# Swapping residues in a nanobody against an Spx/MgsR family protein

The target is an Spx/MgsR family RNA polymerase-binding regulatory protein from a Chloroflexota bacterium.

Target sequence: MTTQPHFYTWRSCSTCRNAQKSLDELGIQVEERDFFANPLSREELSDLIDAVGIENLFSWRSPSAKPYRDHRDTITDDELIEAMLDEPRLIRRPIVISPGSDPIVGFNADAYADLGK

Starting nanobody, numbered sequentially along the chain: QVQLQESGGGLVQAGDSLRLSCTTSGSIDSIYRIGWFRQAPGEEREFGASIIRIGITNYADSVKGRFTISRDNAKNTVYLQMNSLKAEDTAVYYCAARLYGSYYPPGYYDYWGQGTQVTVSS

Co-folded model of the target and the binder:
Amino acid sequence: MTTQPHFYTWRSCSTCRNAQKSLDELGIQVEERDFFANPLSREELSDLIDAVGIENLFSWRSPSAKPYRDHRDTITDDELIEAMLDEPRLIRRPIVISPGSDPIVGFNADAYADLGK
Amino acid sequence: QVQLQESGGGLVQAGDSLRLSCTTSGSIDSIYRIGWFRQAPGEEREFGASIIRIGITNYADSVKGRFTISRDNAKNTVYLQMNSLKAEDTAVYYCAARLYGSYYPPGYYDYWGQGTQVTVSS
Repeated sequence: MTTQPHFYTWRSCSTCRNAQKSLDELGIQVEERDFFANPLSREELSDLIDAVGIENLFSWRSPSAKPYRDHRDTITDDELIEAMLDEPRLIRRPIVISPGSDPIVGFNADAYADLGK
Repeated sequence: QVQLQESGGGLVQAGDSLRLSCTTSGSIDSIYRIGWFRQAPGEEREFGASIIRIGITNYADSVKGRFTISRDNAKNTVYLQMNSLKAEDTAVYYCAARLYGSYYPPGYYDYWGQGTQVTVSS
């Protein structure tokens, strides 16, 4: 309705910059949140997990995830949550949160085009 | 509640080894991470090493390669094996526990032991 989408980002992330460019080209104004400068609260992370699923949110391919990959079959959600709070590099980015829409994790131009519909 | 008790401190010579133990009791299933910290006189407490339930470890650069953290779940004990000790390793060593769901910011621990003195003579 009237609330701007929130764009969770990191200034050093090339995918985040590409996503910002795509949103700009679509005329979609966002409220940026650099969650490396201002970490996600436990409550915010919990809300994202509820909406998207922890398996989709955890950045398994990042270099920071290397020690975790061998434990993927046995690690618990609680351990993944604590890991993401300790190290923001373990959280996939960018993330777009818009009222009335599911969160969008990663760059997805088609999903961006559907925001607000 | 979690209770933590350090043991194994003492006086040793440079180059010696020493193993510290941290025994946990109380609500041990709530513990996500155990860390070892140390504090020399007049200094701030500094991180040494940590281990989480699944065995992933982390070390400060100053102790990498010399210290090894490990855990024995059957004994509810976390060990700090300290090899090639140096005079600058002299400190009170504390173990600490961070719980799942902690209200404290990352890097903070919820419970602390009373500490055990390690003194390394030249």

All structures and outcomes here are computed predictions, and none has been tested by experiment.

## I54Q and P106T

What happens when the binder's Ile54 in CDR2 and Pro106 in CDR3 both become polar? The candidate is far inferior by the score to its parent, the best design so far, and has no reliable docked position. Ile54 rests against the target's His71 and Ile75, and Pro106 against its Leu85. Weaker nonpolar packing or a looser CDR3 could be responsible.

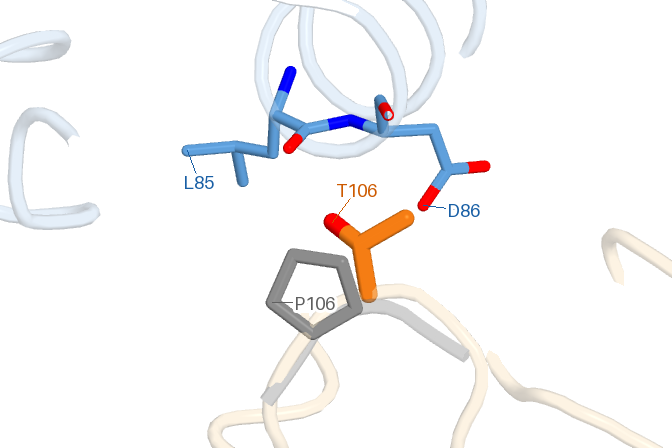
P106T overlaid on the parent's pose near Leu85 and Asp86, with the old side chain gray, the new one orange and target residues blue. Here and below, any dashes link polar atoms that lie close in one sampled model; only those that persist from model to model count as bonds in the text.

## G107N

Does CDR3 benefit from an amide side chain at position 107? The swap is predicted to be helpful, and this candidate becomes the parent. Gly107 only grazes the target's Asp86, and asparagine makes no lasting contact, so the contacts leave the gain unexplained.

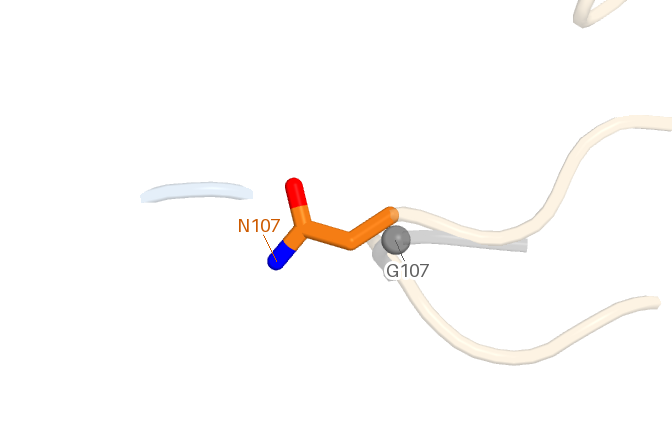
G107N, with no target residue near enough to draw.

## Y32F, L99G and G101Y

How does the binder fare with phenylalanine in CDR1, a trimmed Leu99 and a ring at position 101? It is far inferior by the score, with no dependable pose. All three original residues meet the target's Glu82: Tyr32 by packing, Leu99 faintly and Gly101 through a backbone hydrogen bond. Disturbing that cluster may be costly, though no single swap can be blamed.

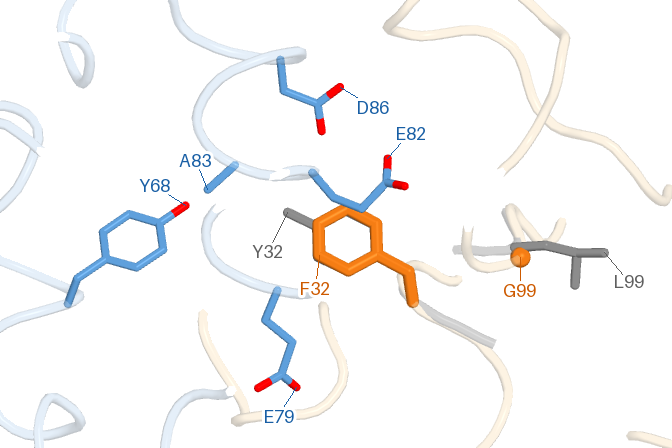
Y32F and L99G with the target's Tyr68, Glu79, Glu82, Ala83 and Asp86.

## Y32F, L99F and Y100G

What if Y32F comes with a ring added at position 99 and one removed at 100? The combination is predicted to be very harmful, leaving the binder's placement uncertain. Besides the changes next to the target's Glu82, it deletes the Tyr100 side chain. That tyrosine lies against the target's Asp78, Glu79 and Glu82 and hydrogen-bonds to Glu79, and glycine cannot cover such a surface.

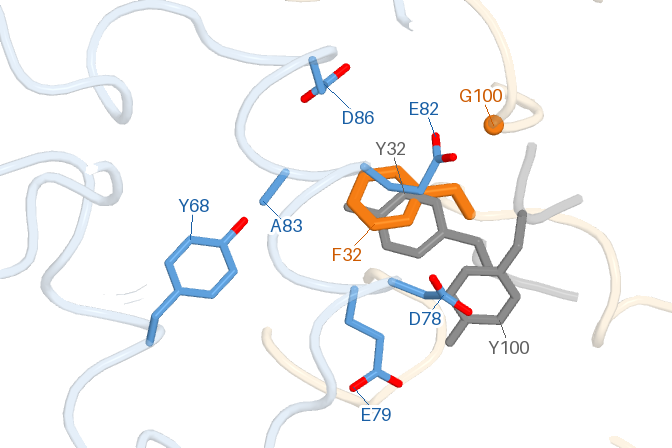
Y32F and Y100G with the target's Asp78, Glu79, Glu82 and Asp86.

## Y32N and I56G

Can smaller residues serve in CDR1 and CDR2? By the score this candidate is greatly inferior, and no convincing complex emerges. Asparagine lacks the ring that Tyr32 sets against the target's Glu82, while glycine removes the side chain with which Ile56 covers the target's Pro67, Tyr68 and His71. Either loss could matter.

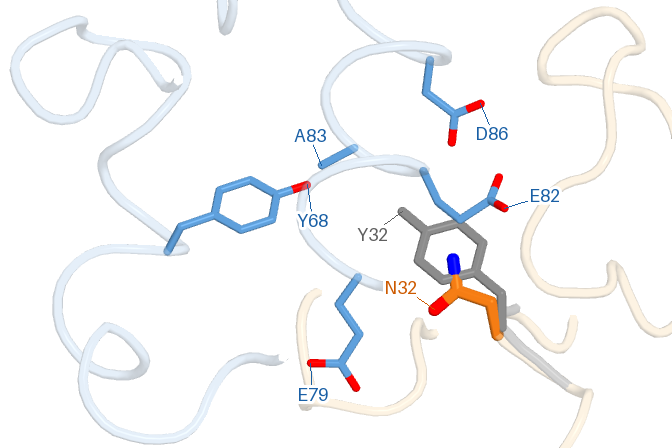
Y32N overlaid on the parent's pose near the target's Glu79, Glu82 and Asp86.

## I54F, G101D and S102Y

What do two new rings and an acid bring? Their predicted effect is severe harm, with no trustworthy pose. Phenylalanine may crowd the spot where Ile54 meets the target's His71 and Ile75. The other swaps alter residues whose backbones hydrogen-bond to the target, Gly101 to Glu82 and Ser102 to Arg42, and could displace that stretch of CDR3.

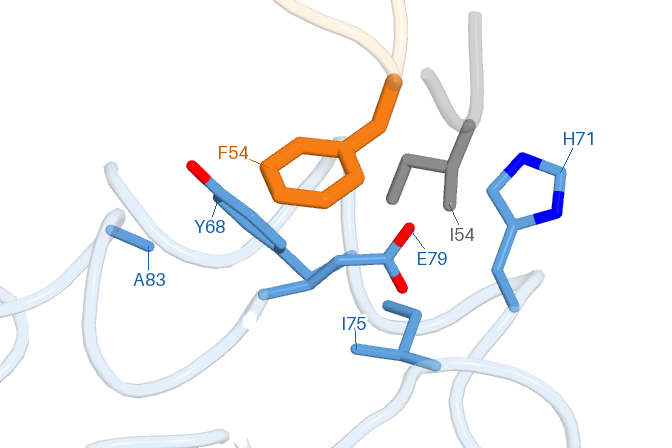
I54F with the target's Tyr68, His71, Ile75 and Glu79.

## Y32E

Can glutamate stand in for the binder's Tyr32? This lone swap is predicted to be very harmful, and the docking becomes unreliable. A ring lying against the target's Glu82 gives way to a negative charge on an already acidic surface. Repulsion may contribute, along with the loss of tyrosine's own shape and chemistry.

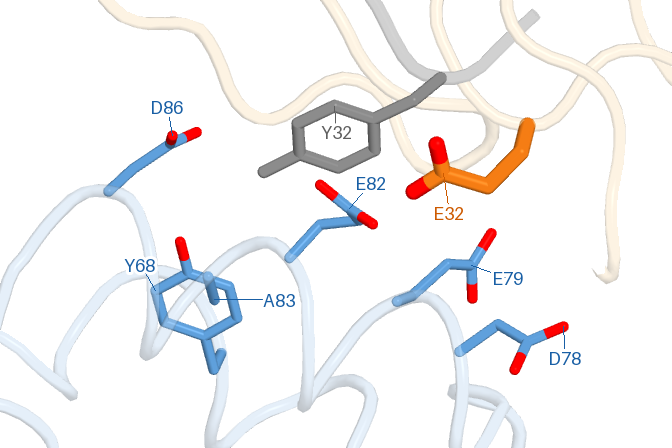
Y32E with the target's Asp78, Glu79, Glu82 and Asp86.

## Y32F

What if the binder's Tyr32 loses only its hydroxyl? The candidate is far inferior by the score and again has no settled pose. Phenylalanine should be able to pack against the target's Glu82, so that contact alone does not explain the result. The hydroxyl appears to matter, perhaps as a donor to nearby acids. Losing it could also account for both earlier candidates containing Y32F.

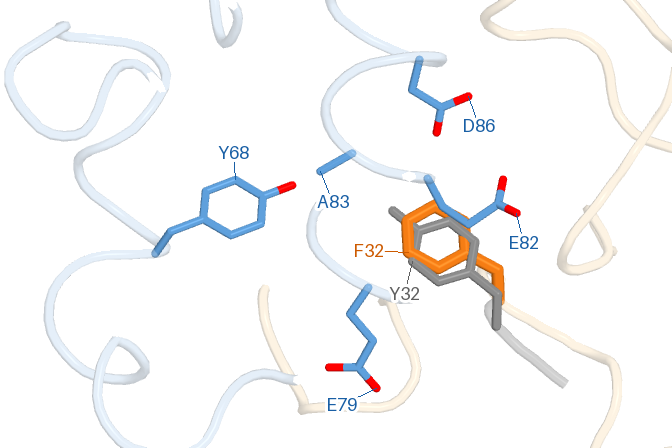
Y32F with the target's Tyr68, Glu79, Glu82, Ala83 and Asp86.

## N107R

Does a positive charge at binder position 107 make a difference? The swap is predicted to be harmless but no real gain, so the parent keeps asparagine. Asn107 has no persistent contact, and arginine merely brushes the target's Asp86. An opposite charge nearby does not guarantee a salt bridge.

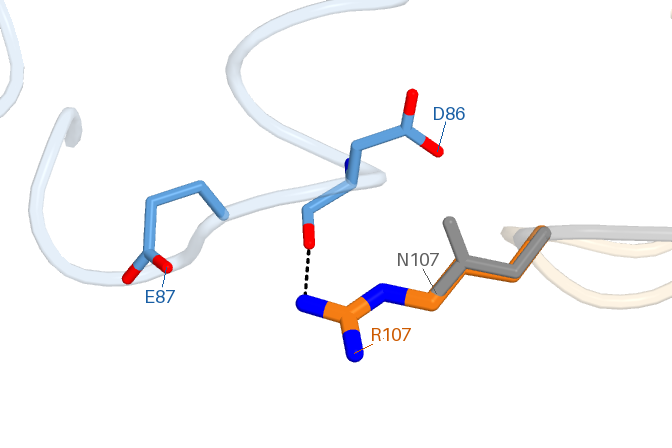
N107R with the target's Asp86 and Glu87.

## R33K and Y103D

How about a shorter base in CDR1 and an acid in CDR3? The pair is superior by the score, and both swaps carry forward. Lys33 preserves the salt bridge that Arg33 makes with the target's Asp86, while neither tyrosine nor aspartate at 103 holds a steady contact. Elsewhere, the binder's Ile54 gains packing against the target's Tyr68. A small shift in fit may be the benefit, but neither swap can claim it alone.

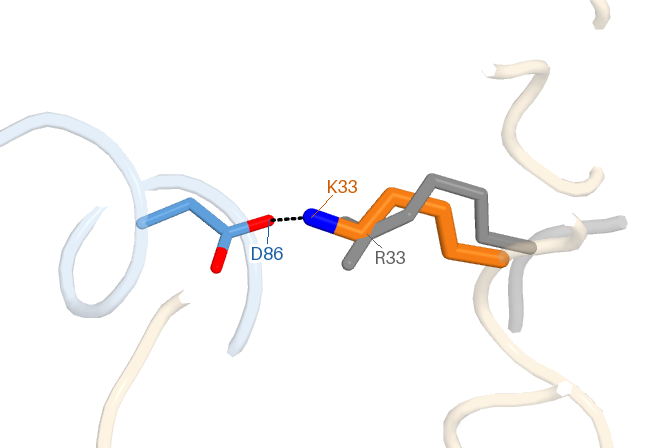
R33K with the target's Asp86.

## Y32H, I54L and G101K

What follows from histidine at 32, leucine at 54 and lysine at 101? The candidate is greatly inferior by the score, without a credible pose. In this parent, Tyr32 packs against the target's Glu79 and Glu82 and hydrogen-bonds to Asp86, a reach that histidine may lack. Leucine reshapes the contact Ile54 makes with the target's Tyr68, His71, Ile75 and Glu79. Lysine complements Glu82 in charge but adds bulk where Gly101 bonds to it.

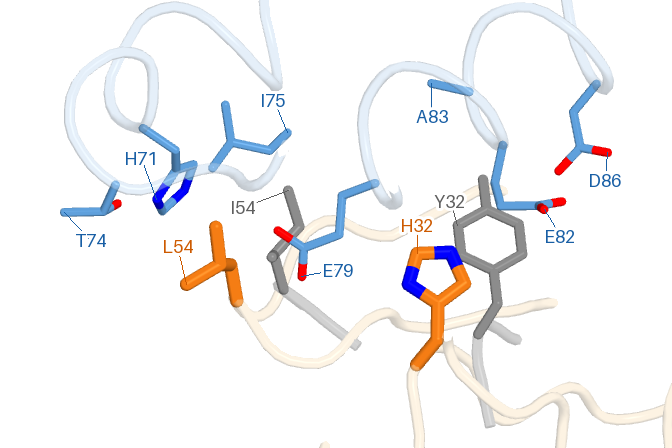
I54L and Y32H with the target's His71, Ile75, Glu79, Glu82 and Asp86.

## G101E

What does glutamate at binder position 101 do by itself? It is predicted to be very harmful, and the binder no longer docks reliably. Gly101 brings its backbone close enough to hydrogen-bond with the target's Glu82. Charge repulsion is possible, but candidates with tyrosine, aspartate or lysine here also fare badly, albeit with other swaps. Too little room for a side chain would fit them all.

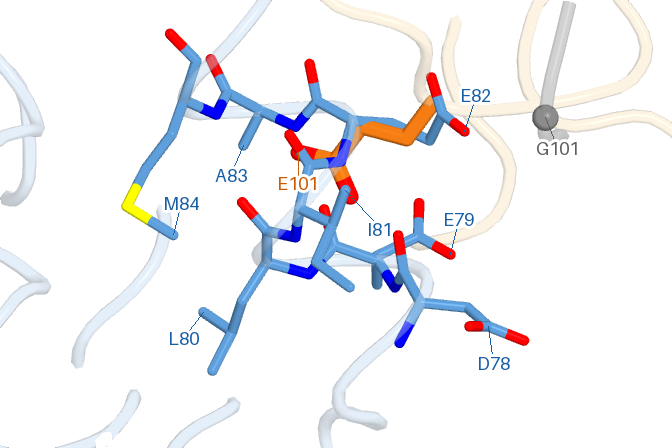
G101E overlaid on the parent's pose among target residues Asp78 to Met84.

## I34V, L99G and N107G

What comes of shrinking three binder side chains, including a return to glycine at 107? The set is predicted to be helpful, and the candidate becomes the parent. Position 34 in CDR1 stays clear of the target, and position 99 still only skims its Glu82. Where Asn107 lightly touches the target's Asp86, Gly107 makes backbone hydrogen bonds, one to that residue's own backbone.

The binder's Tyr32 trades its hydrogen bond to Asp86 for packing. Its Arg98 also packs there and no longer sits near the like-charged Arg42 of the target, while Ile56 gains contact with the target's His71 and Ile54 loses Tyr68. CDR3 may be settling better around Asp86. Since asparagine outscores glycine in the starting design, the best residue at 107 probably depends on the other swaps.

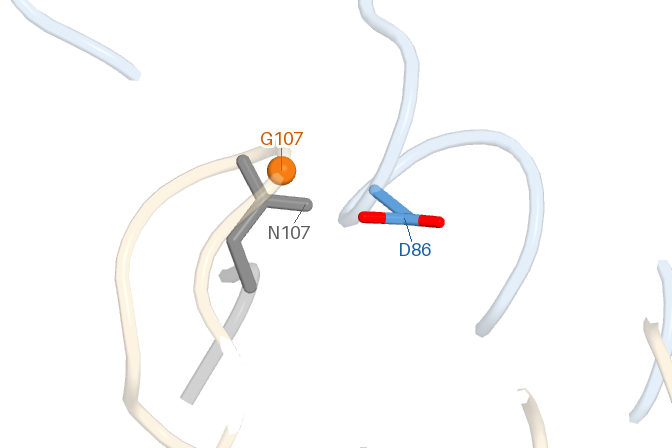
N107G with the target's Asp86.

## Y100D, S102G and D103E

How does CDR3 respond to an extra acid, another glycine and a longer side chain at 103? By the score the result is far inferior, and its pose is unresolved. Aspartate replaces Tyr100, which hydrogen-bonds to the target's Glu79 and packs on Glu79 and Glu82, so it probably brings repulsion. Glycine could also loosen the backbone bond from Ser102 to the target's Arg42, which Asp103 only just reaches.

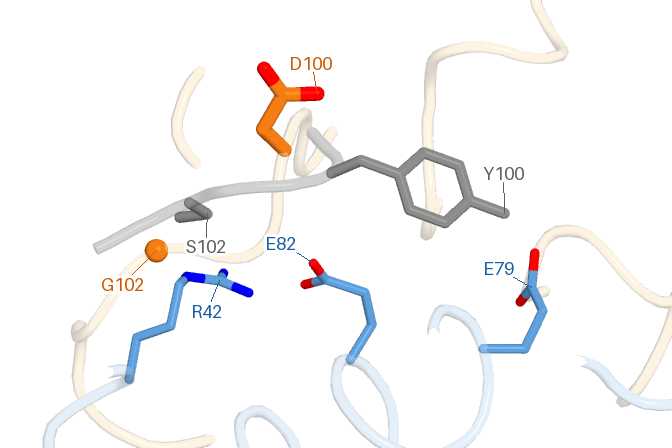
Y100D and S102G overlaid on the parent's pose near the target's Arg42, Glu79 and Glu82.

## I28T, Y104L and Y108E

Can swaps in CDR1 and CDR3 outside the main contacts matter? This candidate is superior by the score, and all three join the parent. Positions 28 and 104 have no stable target contact before or after, and Glu108 gives up the faint touch of Tyr108 on the target's Asp86. These contacts do not explain the gain, which might come from loop shape.

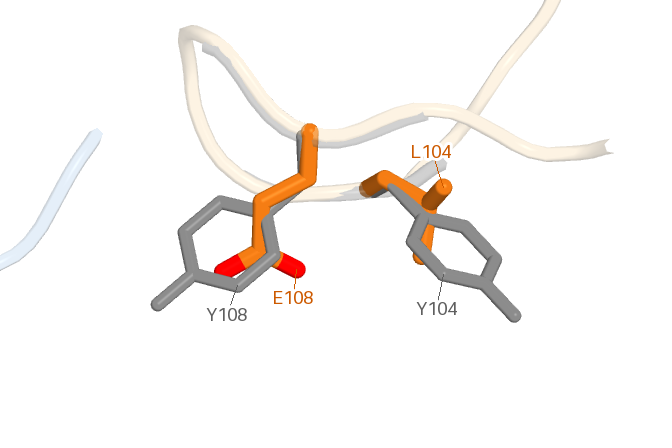
Y108E and Y104L, with no target residue near enough to draw.

## R98V, G101N and P106F

What if CDR3 loses a charge and gains bulk at two sites? The predicted harm is large, and no clear binding position remains. Valine cannot make the salt bridge Arg98 now forms with the target's Asp86. Asparagine may crowd the approach of Gly101 to the target's Glu82, and phenylalanine replaces the compact Pro106, which now nestles against the target's Pro39, Asp86 and Pro88.

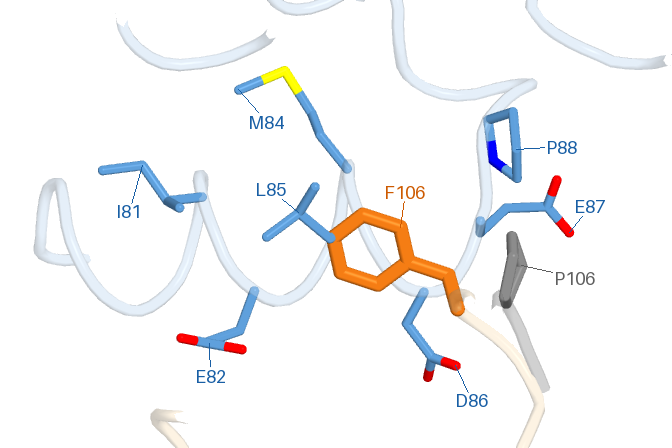
P106F overlaid on the parent's pose near the target's Leu85, Asp86, Glu87 and Pro88.

## R53T and I56T

How do two threonines suit CDR2? The candidate is far inferior by the score, although it still docks. Thr53 gains a hydrogen bond to the target's Glu79, which Arg53 hardly touches in this parent. Thr56, however, keeps only the target's Pro67, losing the Tyr68 and His71 contacts of isoleucine. The lost packing plausibly outweighs the new bond, though removing a positive charge may also hurt.

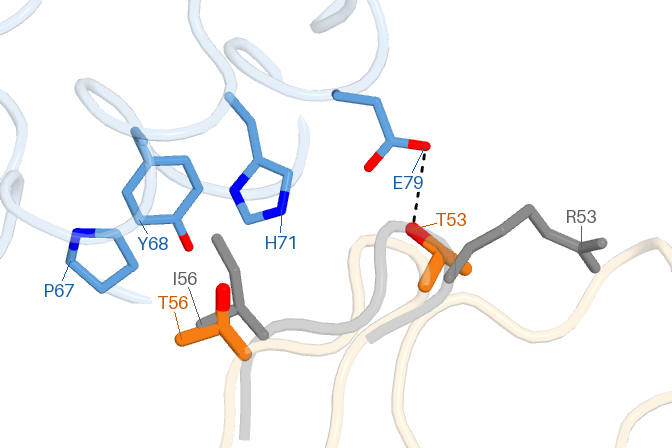
I56T and R53T with the target's Pro67, Tyr68, His71 and Glu79.

## R53V, G101P and G107L

What happens with three nonpolar replacements in the binder? They are predicted to be very harmful, with no firm pose. Arg53 has little contact with the target's Glu79 to lose, but Gly101 and Gly107 make backbone hydrogen bonds to its Glu82 and Asp86, respectively. Proline restricts the backbone and lacks an amide hydrogen, while leucine may obstruct this parent's close approach to Asp86.

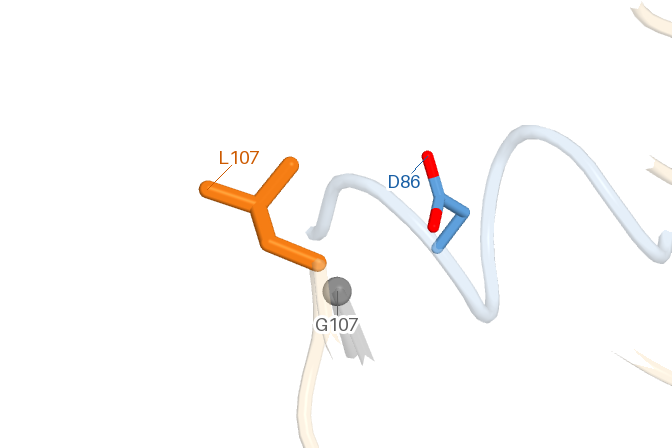
G107L with the target's Asp86.

## I54L, I56R and P106E

Can leucine and two charged residues take over the binder's packing positions? The candidate is greatly inferior by the score, and its placement is uncertain. Ile54 lies against the target's His71, Ile75 and Glu79, and Ile56 against Pro67, Tyr68 and His71, where leucine and arginine may fit poorly. Glutamate puts a negative charge where Pro106 meets the target's Pro39, Asp86 and Pro88.

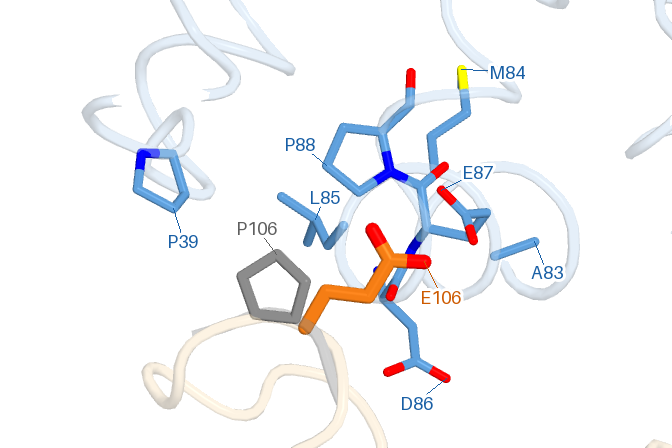
P106E overlaid on the parent's pose near the target's Pro39, Asp86, Glu87 and Pro88.

## The resulting design

The best design is the candidate made by I28T, Y104L and Y108E, which also inherits R33K, I34V, L99G and Y103D. It is far superior to the start by the score, and its interface is predicted with confidence.

Final sequence: QVQLQESGGGLVQAGDSLRLSCTTSGSTDSIYKVGWFRQAPGEEREFGASIIRIGITNYADSVKGRFTISRDNAKNTVYLQMNSLKAEDTAVYYCAARGYGSDLPPGEYDYWGQGTQVTVSS

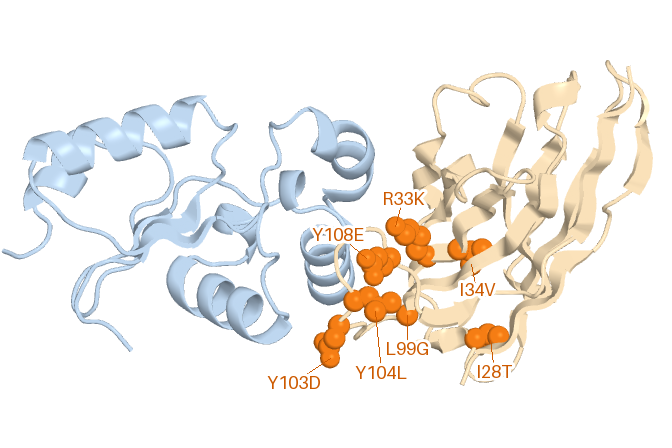
The whole final complex, with the target pale blue, the binder pale orange and side chains that differ from the start as orange spheres.

## What this target wants

The predictions favor a binder that meets the acidic face formed by the target's Glu79, Glu82 and Asp86 with tyrosines, positive charges and backbone hydrogen bonds. Tyr32 packs on Glu82 and Asp86, Tyr100 packs on Glu79 and Glu82 and bonds to Glu79, and Lys33 and Arg98 form salt bridges with Asp86. Glycines at 101 and 107 bring the backbone to Glu82 and Asp86, although position 107 accepts larger residues in an earlier parent.

Around that face, the models favor compact nonpolar side chains. The binder's Ile52, Ile54 and Ile56 together cover the target's Pro67, Tyr68, His71 and Ile75, while its Pro106 fits against the target's Pro39 and Pro88. The target's Arg42 takes a backbone hydrogen bond from Ser102 and a salt bridge from Asp103.

The clearest predicted penalties come from replacing the binder's Tyr32, even with phenylalanine, or putting glutamate in place of Gly101. Changes to Ile54, Ile56, Tyr100 and Pro106 also look best avoided, though that evidence comes only from combined swaps. The predicted gains come from adjusting the surrounding loops while keeping the chemistry of the main contacts.